# Side-chain replacements in a minibinder against 4-hydroxy-tetrahydrodipicolinate synthase

The target is 4-hydroxy-tetrahydrodipicolinate synthase.

Target sequence: MLNATQLRGVFPAIPTPVNADDTINEAAAKALIAYLLKQGIDGIVPLGGTGEYGALARAERIRMCELTVAAVGGRVPVIPGVLDPGYHDALQAGREFAEAGADALMVLTPYYTTPTQAGIRDYFLRYADASPLPVMIYEIPYRTRIAIAPQVLHELSRHPNIIGMKACNTDMYHFLRTVAGVDESFAVFSGEDTLLPVHLAAGARGGIVVTASLLPTAWRKVYALAAEGRTRESMELHRRLIPLMDLAFAETNPGPMKSVMDLIGVNAPEVLDPLVAPADALQAALRETLKPLLAEFEGVK

Starting binder sequence: MDKYEEQAQKLAEASEELLRLRRASPDSGSPRNERIDRILEAFIMELLTIEERAGKRFLSDDLREYDRS

Predicted structure:
């Protein structure tokens, strides 16, 4: 079971290594997880947007969750995304991930149909009541086209089975109002690589970070400096990572990141439809930027 | 850079609100004001970084004066 000390720090939002036939590349997935564990990450988030949830067949999502849980071996929390837009499929996925041994569920706000605030509130309360695992709310207005009102988050934060959120809203006024009123036990995690130290200063407890899949030690240092109150040092280090973030998000994530994972020993660059491989020039720029950072921070080459 | 400009505008708006709250209680020794000052330091530093990269101003005169003090 999760405890308060486990809901902190840096959780990489990991890609899903796949074969050319869209099945899980088990060897590549194990290599990725082993790399991250060796580098001391605080938790792992598979099967989010970076994990290409919606493009994977349901059986392959279950397989990825099982494989991640087994490879982690209880050393850190495993919190898979649940990105189904409807209650029944989302609850079924949550039950399947619980059977696979997940520690909590990162449940996305329903999308395509844009709910009202009352609809969001009632959805998450109903989901949390029925969920076999603790729930992290996944708020990402860029993808869902709606933010959750801070007052709704405050109410949801008091539900005993809702333990926190991934906050991908870049409106910092909204973020400050959210943090000011959530229950003390509710862990707010940054969901934006570009804002981690800013979110930490504003009261985030940790970060679910895409590019931490490549640079887990560098991002853990950004986190640790911020957590120690060394804000300027944290932000100076974070600034050094901006060129990598610019390139990693220059085309649809996770395509750019997957194209360079061989540099960390993970040989599965394939993306799922409708994504395509990134432009050759972007891949070259990513490699040029990433290699010295890997050498400096991760002990790679 | 357009995504950073939108983030910067929202960050500047949040910073102005924090500055307003800071000025409403001038006691510089209070835990509340110390927390606001730490948040403002991070927000202003991020805005300065974005200004340098974008070549565009986001910090108000008030925020620059606060940062210098």
């Amino acid at each position: 079971m999760l405890n308060a000390t486990q809901l902190r720090g840096v959780f990489p939002a990991i890609p899903t290594p796949v074969n050319a036939d869209d099945t899980i590349n088990e060897a590549a997935a194990k290599a990725l997880i082993a790399y991250l564990l060796k580098q001391g990450i605080d938790g792992i988030v598979p099967l989010g947007g970076t994990g290409e949830y919606g493009a994977l067949a349901r059986a392959e999502r279950i397989r990825m969750c099982e494989l991640t849980v087994a490879a982690v071996g209880g050393r850190v929390p495993v919190i898979p995304g649940v990105l189904d837009p409807g209650y029944h499929d989302a609850l079924q996925a949550g039950r399947e991930f619980a059977e696979a041994g997940a520690d909590a569920l990162m449940v996305l706000t329903p999308y395509y149909t844009t709910p009202t605030q009352a609809g969001i509130r009632d959805y998450f309360l109903r989901y949390a009541d029925a969920s076999p695992l603790p729930v992290m709310i996944y708020e990402i207005p860029y993808r869902t086209r709606i933010a959750i009102a801070p007052q709704v988050l405050h109410e949801l934060s008091r539900h005993p089975n809702i333990i926190g959120m991934k906050a991908c809203n870049t409106d910092m006024y909204h973020f400050l109002r959210t943090v000011a009123g959530v229950d003390e036990s509710f862990a707010v995690f940054s969901g934006e690589d570009t804002l981690l130290p800013v979110h930490l200063a504003a009261g985030a407890r940790g970060g679910i970070v895409v590019t931490a899949s490549l640079l887990p030690t560098a991002w853990r240092k950004v986190y640790a400096l911020a957590a120690e109150g060394r804000t300027r040092e944290s932000m100076e280090l974070h600034r050094r990572l901006i060129p990598l973030m610019d390139l990693a998000f220059a085309e649809t994530n996770p395509g750019p990141m997957k194209s360079v994972m061989d540099l960390i020993g993970v040989n599965a660059p394939e993306v799922l439809d409708p994504l395509v491989a990134p432009a050759d020039a972007l891949q070259a720029a990513l490699r040029e930027t990433l290699k010295p950072l890997l050498a400096e921070f991760e002990g790679v080459k | 850079m357009d995504k950073y400009e939108e983030q910067a505008q929202k960050l500047a708006e949040a910073s102005e609100e924090l500055l307003r709250l800071r000025r409403a209680s001038p006691d510089s020794g209070s835990p509340r004001n110390e927390r606001i000052d730490r948040i403002l330091e991070a927000f202003i530093m991020e805005l300065l970084t974005i200004e340098e990269r974008a070549g565009k101003r986001f910090l108000s005169d008030d925020l620059r004066e606060y940062d210098r003090s």

Every structure and binding outcome described here comes from computational prediction, and none is measured.

## Round 1: E41N and E52D

Against the starting design, our first baseline, the binder with E41N and E52D likely loses on binding by a wide margin. In the baseline, these helix 2 glutamates form salt bridges, E41 with target R232 and E52 with target R239. Asparagine removes the charge at position 41, while aspartate keeps the charge at 52 but shortens its reach. Either could weaken the pairing, but the variant cannot be placed confidently on the target, so its contacts are unknown. The baseline stays.

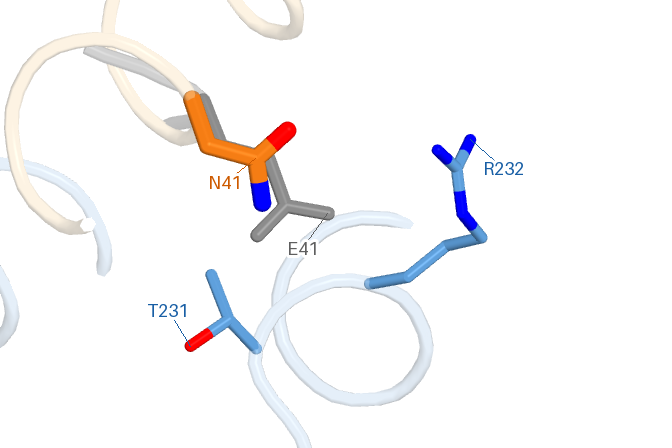
Binder replacement E41N beside target T231 and R232, with the old side chain in gray, the new one in orange and target residues in blue. The close-ups each come from a single predicted structure, whose polar contacts are dashed; the text goes by what most predictions agree on, which may be fewer bonds.

## Round 2: A14I

With A14I, the modelled complex seems more loosely bound. Binder A14, in helix 1, rests against target M172 and Y173. Isoleucine is also hydrophobic, but it is larger and branches close to the backbone, so it may not fit where a methyl group does. Without a reliable model of the new interface, crowding remains an inference. Alanine is kept.

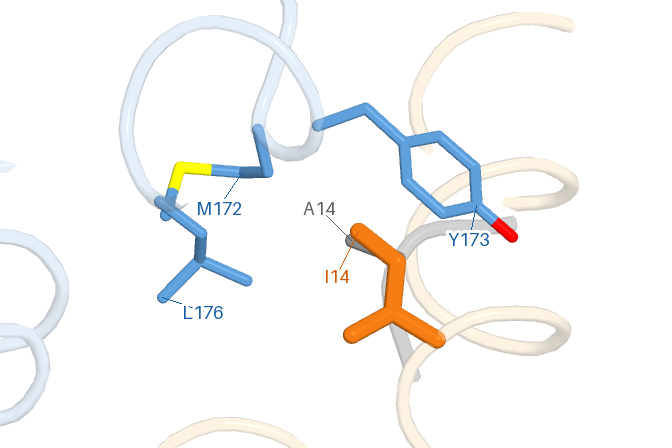
Binder replacement A14I with target M172, Y173 and L176.

## Round 3: L18G and E41R

For L18G with E41R, the predicted consequence for complex formation is a large loss. Binder L18, in helix 1, normally meets target L176, and glycine removes that hydrophobic side chain while tending to destabilize helices. E41R puts a positive charge where the binder previously paired with the positive target R232. Both are plausible causes, but they come together and yield no dependable binding arrangement. Neither is carried forward.

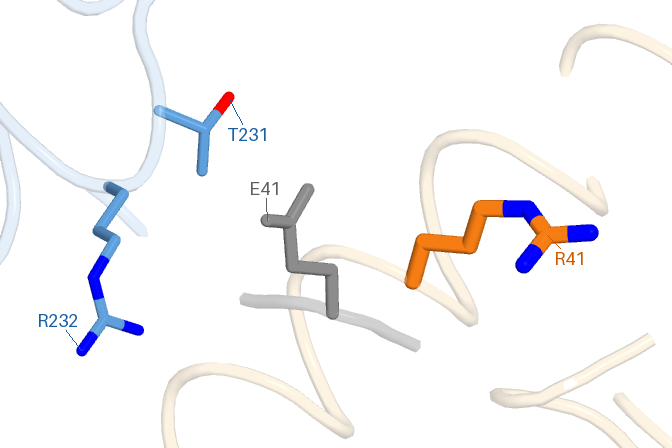
Binder replacement E41R near target T231 and R232.

## Round 4: E46S

Within the binder, the E46S replacement increases predicted affinity for the target. The helix 2 glutamate lies against target V198, a nonpolar residue that offers nothing to balance its charge. Serine only grazes target V198 and M235. The benefit therefore probably comes from no longer stripping water from a carboxylate beside a hydrophobic surface, a reminder that less contact can be favorable. E46S enters the baseline.

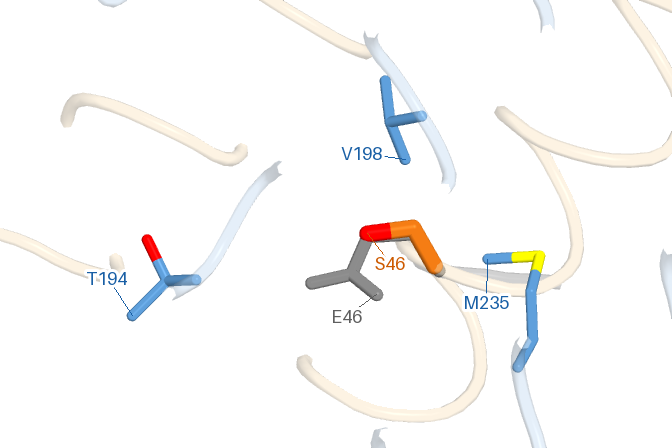
Binder replacement E46S with target T194, V198 and M235.

## Round 5: L11F

L11F is expected to make the binder looser than the baseline. Binder L11, in helix 1, contacts target M172, and phenylalanine extends that contact to target L195 and V198. Elsewhere, however, packing disappears between binder Q7 and target L195, binder F43 and target A202, and binder R53 and target I242. The ring may gain its own contacts by propping the surrounding interface apart. Leucine stays.

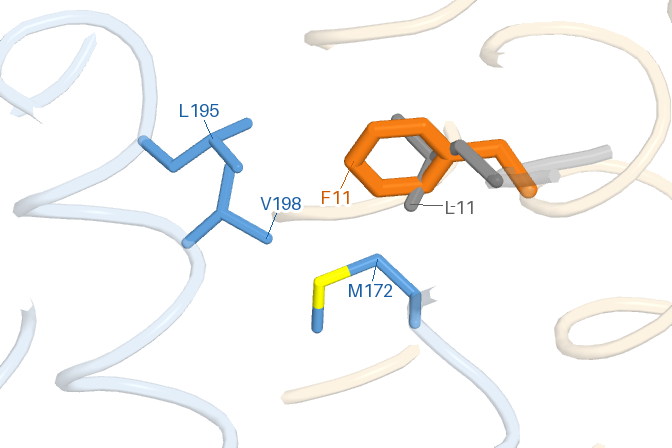
Binder replacement L11F among target M172, L195 and V198.

## Round 6: E17Y and F58Y

Computed affinity after E17Y and F58Y stands above that of the baseline. Position 17, in helix 1, lies against target Y173 both before and after, and an aromatic ring plausibly suits that neighbor better than glutamate does. Binder position 58 sits in a loop and makes no lasting target contact with either side chain. Binder Y4 also stops packing against target D246. Position 17 offers the more direct explanation, but this round cannot divide the credit. Both replacements join the baseline.

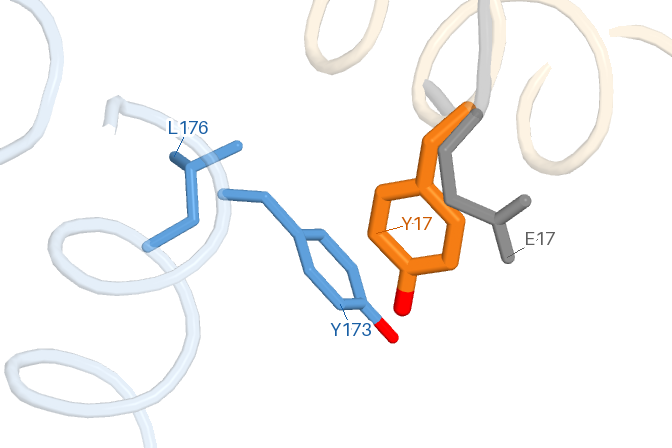
Binder replacement E17Y beside target Y173 and L176.

## Round 7: K3R

Against the baseline, K3R is predicted to tie on binding. Binder K3, near the start of helix 1, forms a salt bridge with target E192, whereas arginine finds no consistent partner despite its equal charge. The bridge seems to contribute little, as is common for charge pairs exposed to water. The baseline keeps lysine.

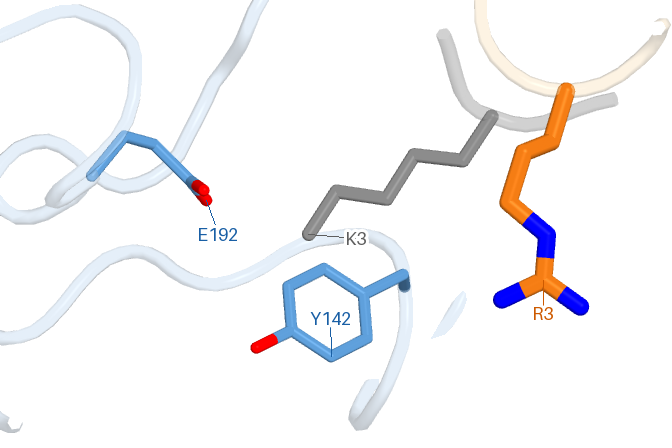
Binder replacement K3R with target Y142 and E192.

## Round 8: Y17A and E52Q

With Y17A and E52Q, the predicted complex seems less tightly bound. Binder A17 still touches target Y173, but offers a methyl group in place of a broad ring. Binder Q52, being neutral, gives up the salt bridge to target R239 and no longer engages the target steadily. Reduced packing, lost charge pairing or both could account for the result, and the pair is dropped.

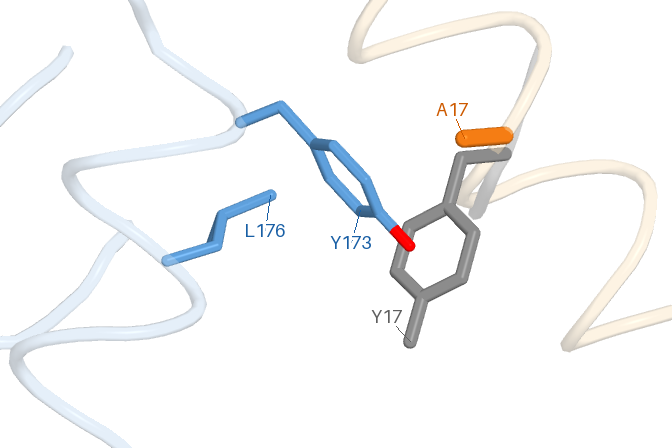
Binder replacement Y17A near target Y173 and L176.

## Round 9: K3T and K10Q

K3T and K10Q together bring a large loss in modelled binding. Binder T3 lacks the salt bridge to target E192. Binder Q10, also in helix 1, lies against target T170 and D171 but cannot preserve lysine's salt bridge to D171, and binder A14 loses contact with target Y173. Since round 7 gives up the E192 bridge without evident cost, position 10 is the likelier cause, although K10Q is not tested alone. The baseline is unchanged.

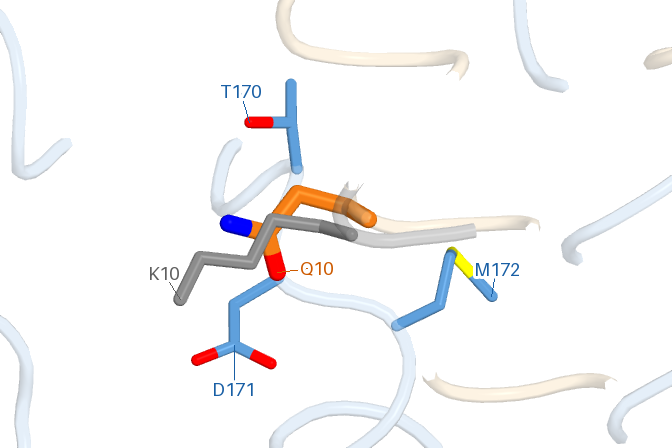
Binder replacement K10Q with target T170, D171 and M172.

## Round 10: K10R

The K10R replacement decreases the binder's predicted affinity. Like lysine, arginine rests against target D171 and forms a salt bridge with it, so the contacts do not explain the difference. Its broad, flat guanidinium group may fit less comfortably than lysine's compact amine. Positive charge alone appears insufficient here, and K10 remains.

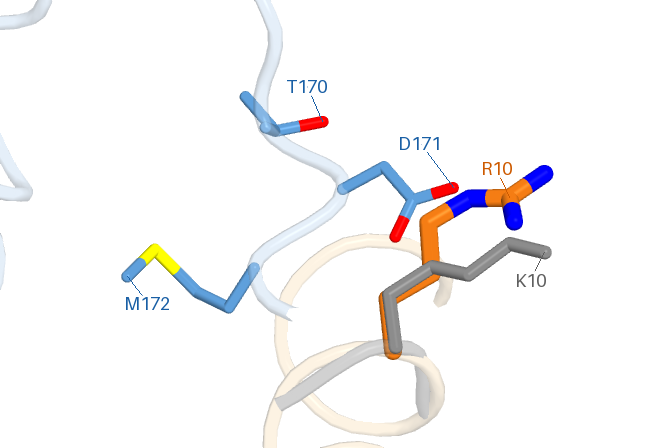
Binder replacement K10R beside target T170, D171 and M172.

## Round 11: I39L

Relative to the baseline, I39L is predicted to give a looser binder. From helix 2, I39 touches target L176 and A202. Leucine instead meets target A201 and A202, while binder F43 loses its own contact with A202. The two side chains are isomers, so the cost probably reflects shape: moving the branch point seems to disturb the neighboring phenylalanine. Isoleucine is retained.

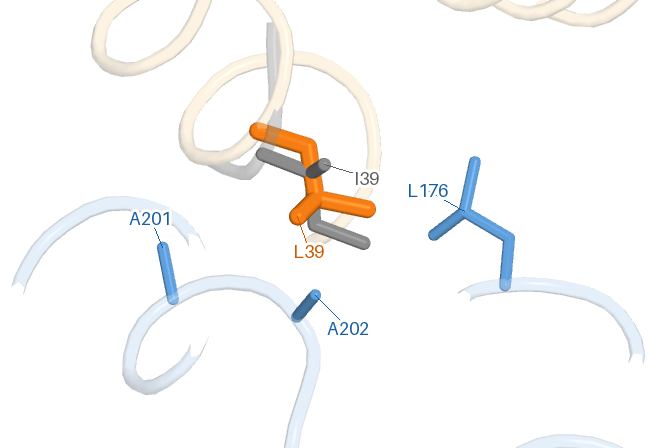
Binder replacement I39L with target L176, A201 and A202.

## Round 12: Y4H and K10V

Expected affinity after Y4H and K10V falls far below that of the baseline. Before these helix 1 replacements, binder Y4 sits against target T194 and binder K10 pairs with target D171. Histidine offers a smaller ring, while valine is short, uncharged and less suited to a helix. Losing the lysine would fit rounds 9 and 10 as an explanation, but histidine may contribute, and the modelled placement is too uncertain to show new contacts. Both are discarded.

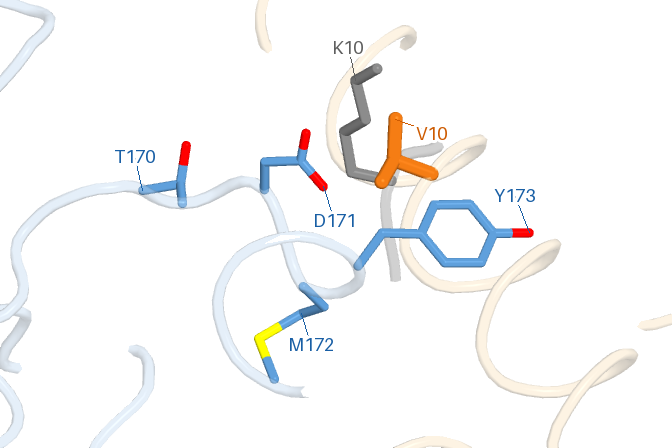
Binder replacement K10V near target T170, D171, M172 and Y173.

## Round 13: K3P

K3P likely ties with the baseline on computed binding. Proline gives up the salt bridge to target E192 and makes no regular contact in its place, again suggesting that this bridge is dispensable. Proline usually disrupts helices, but is often tolerated in the first turn, where its missing amide hydrogen is not needed for helical hydrogen bonding. The baseline still carries K3.

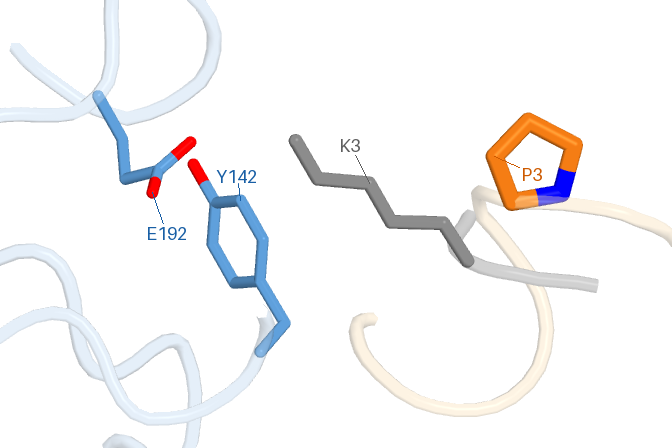
Binder replacement K3P with target Y142 and E192.

## Round 14: E6Y

With E6Y, the modelled complex seems more tightly bound. Binder E6, in helix 1, has no stable target contact, and tyrosine only brushes target T170 and D171. Meanwhile, binder I39 loses contact with target L176, so the contacts alone explain the gain poorly. One possibility is that removing a negative charge near target D171 relieves repulsion, with the ring adding a little coverage. E6Y becomes part of the baseline.

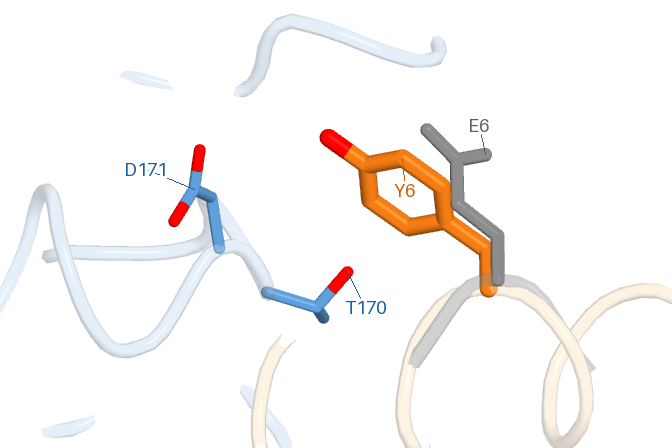
Binder replacement E6Y beside target T170 and D171.

## Round 15: Y4N

Y4N makes essentially no difference to predicted complex formation. In the current baseline, binder Y4 leans on target T194 and hydrogen bonds to target D246. Asparagine keeps neither interaction, and binder R35 also loses its hydrogen bond to the backbone of target A202. In exchange, binder K3 settles against target Y142 and binder Y6 against target D171, which may offset the losses. Y4 stays in the baseline.

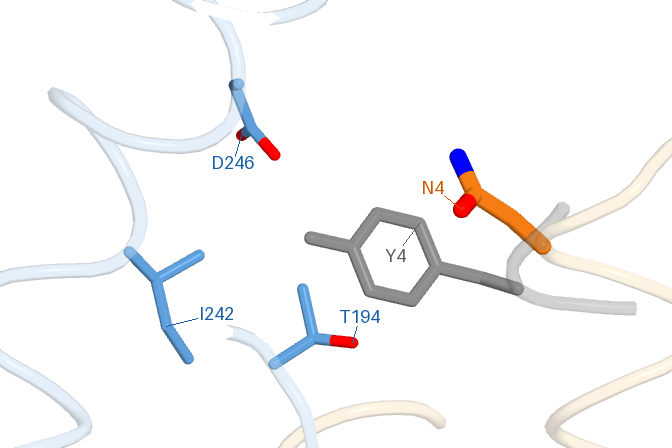
Binder replacement Y4N with target T194, I242 and D246.

## Round 16: Y6S and Q7N

Together, Y6S and Q7N sharply decrease the binder's computed affinity. Serine loses tyrosine's light touch on target T170 and D171. Binder Q7, in helix 1, hydrogen bonds to target T194 and contacts target L195, but the shorter asparagine meets target T170 instead.

Other contacts rearrange as well. Binder Y4 trades its hydrogen bond to target D246 for packing against target I242, binder R53 leaves I242, and binder K3 moves against target T194. Glutamine's reach may help hold the helix in position, although its role cannot be separated from that of Y6. Neither replacement is kept.

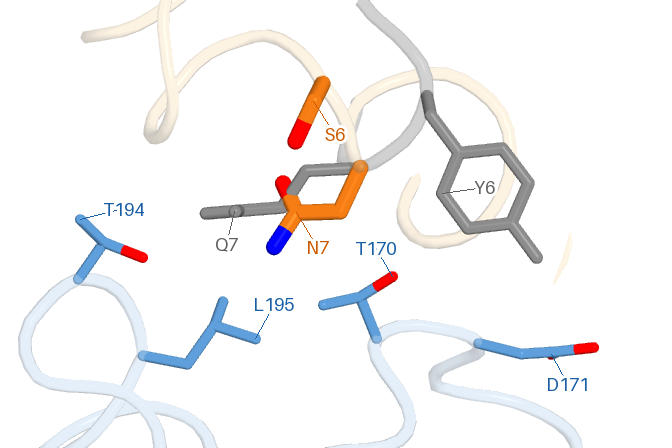
Binder replacements Q7N and Y6S with target T170, D171, T194 and L195.

## Round 17: E41A and R53Q

E41A with R53Q is expected to make a looser binder than the baseline. Alanine gives up the packing of binder E41 against target T231 and its salt bridge to target R232. Farther along helix 2, Q53 loses arginine's salt bridge to target D246 and only skims target I242. Binder Y4 gains packing against target D246, apparently too little to compensate. The result suggests that charge pairing along this helix matters, without showing which position matters more. The baseline stands.

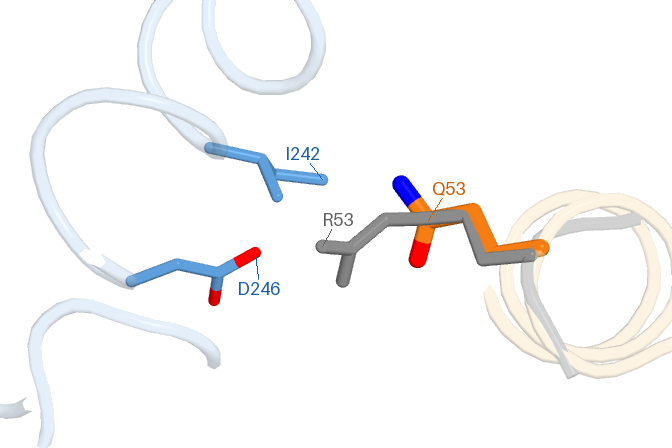
Binder replacement R53Q near target I242 and D246.

## The design with E6Y, E17Y, E46S and F58Y

The best design overall is the baseline established in round 14, carrying E6Y, E17Y, E46S and F58Y. It is predicted to bind far better than the starting design, and its interface is modelled with confidence.

Final binder sequence: MDKYEYQAQKLAEASEYLLRLRRASPDSGSPRNERIDRILEAFIMSLLTIEERAGKRYLSDDLREYDRS

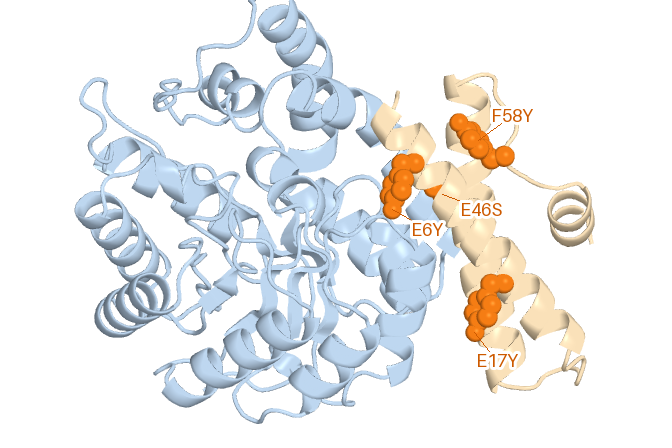
The whole final complex, with the target in pale blue, the binder in pale orange and side chains that differ from the start as orange spheres.

## What this target wants from a binder

The predictions favor a closely fitted hydrophobic center, with binder L11, A14, L18, I39 and F43 covering target M172, Y173, L176, V198 and A202. They prefer leucine to phenylalanine at binder position 11, alanine to isoleucine at 14, and isoleucine to leucine at 39. Around that center, they favor neutral side chains over glutamates that lack a positive partner on the target: serine at 46, tyrosine at 6 and probably tyrosine at 17, which is only ever changed alongside another position.

Among polar contacts, the predictions favor lysine at binder position 10, next to target D171. Paired replacements also support, less directly, a glutamine at 7 that reaches target T194, glutamates at 41 and 52 facing target R232 and R239, and arginine at 53 facing target D246. Binder positions 3 and 4 tolerate the single replacements tried. The changes to avoid, on these predictions, are added bulk or altered branching in the hydrophobic center, loss of binder K10, and shortening, neutralizing or reversing the paired charges of helix 2.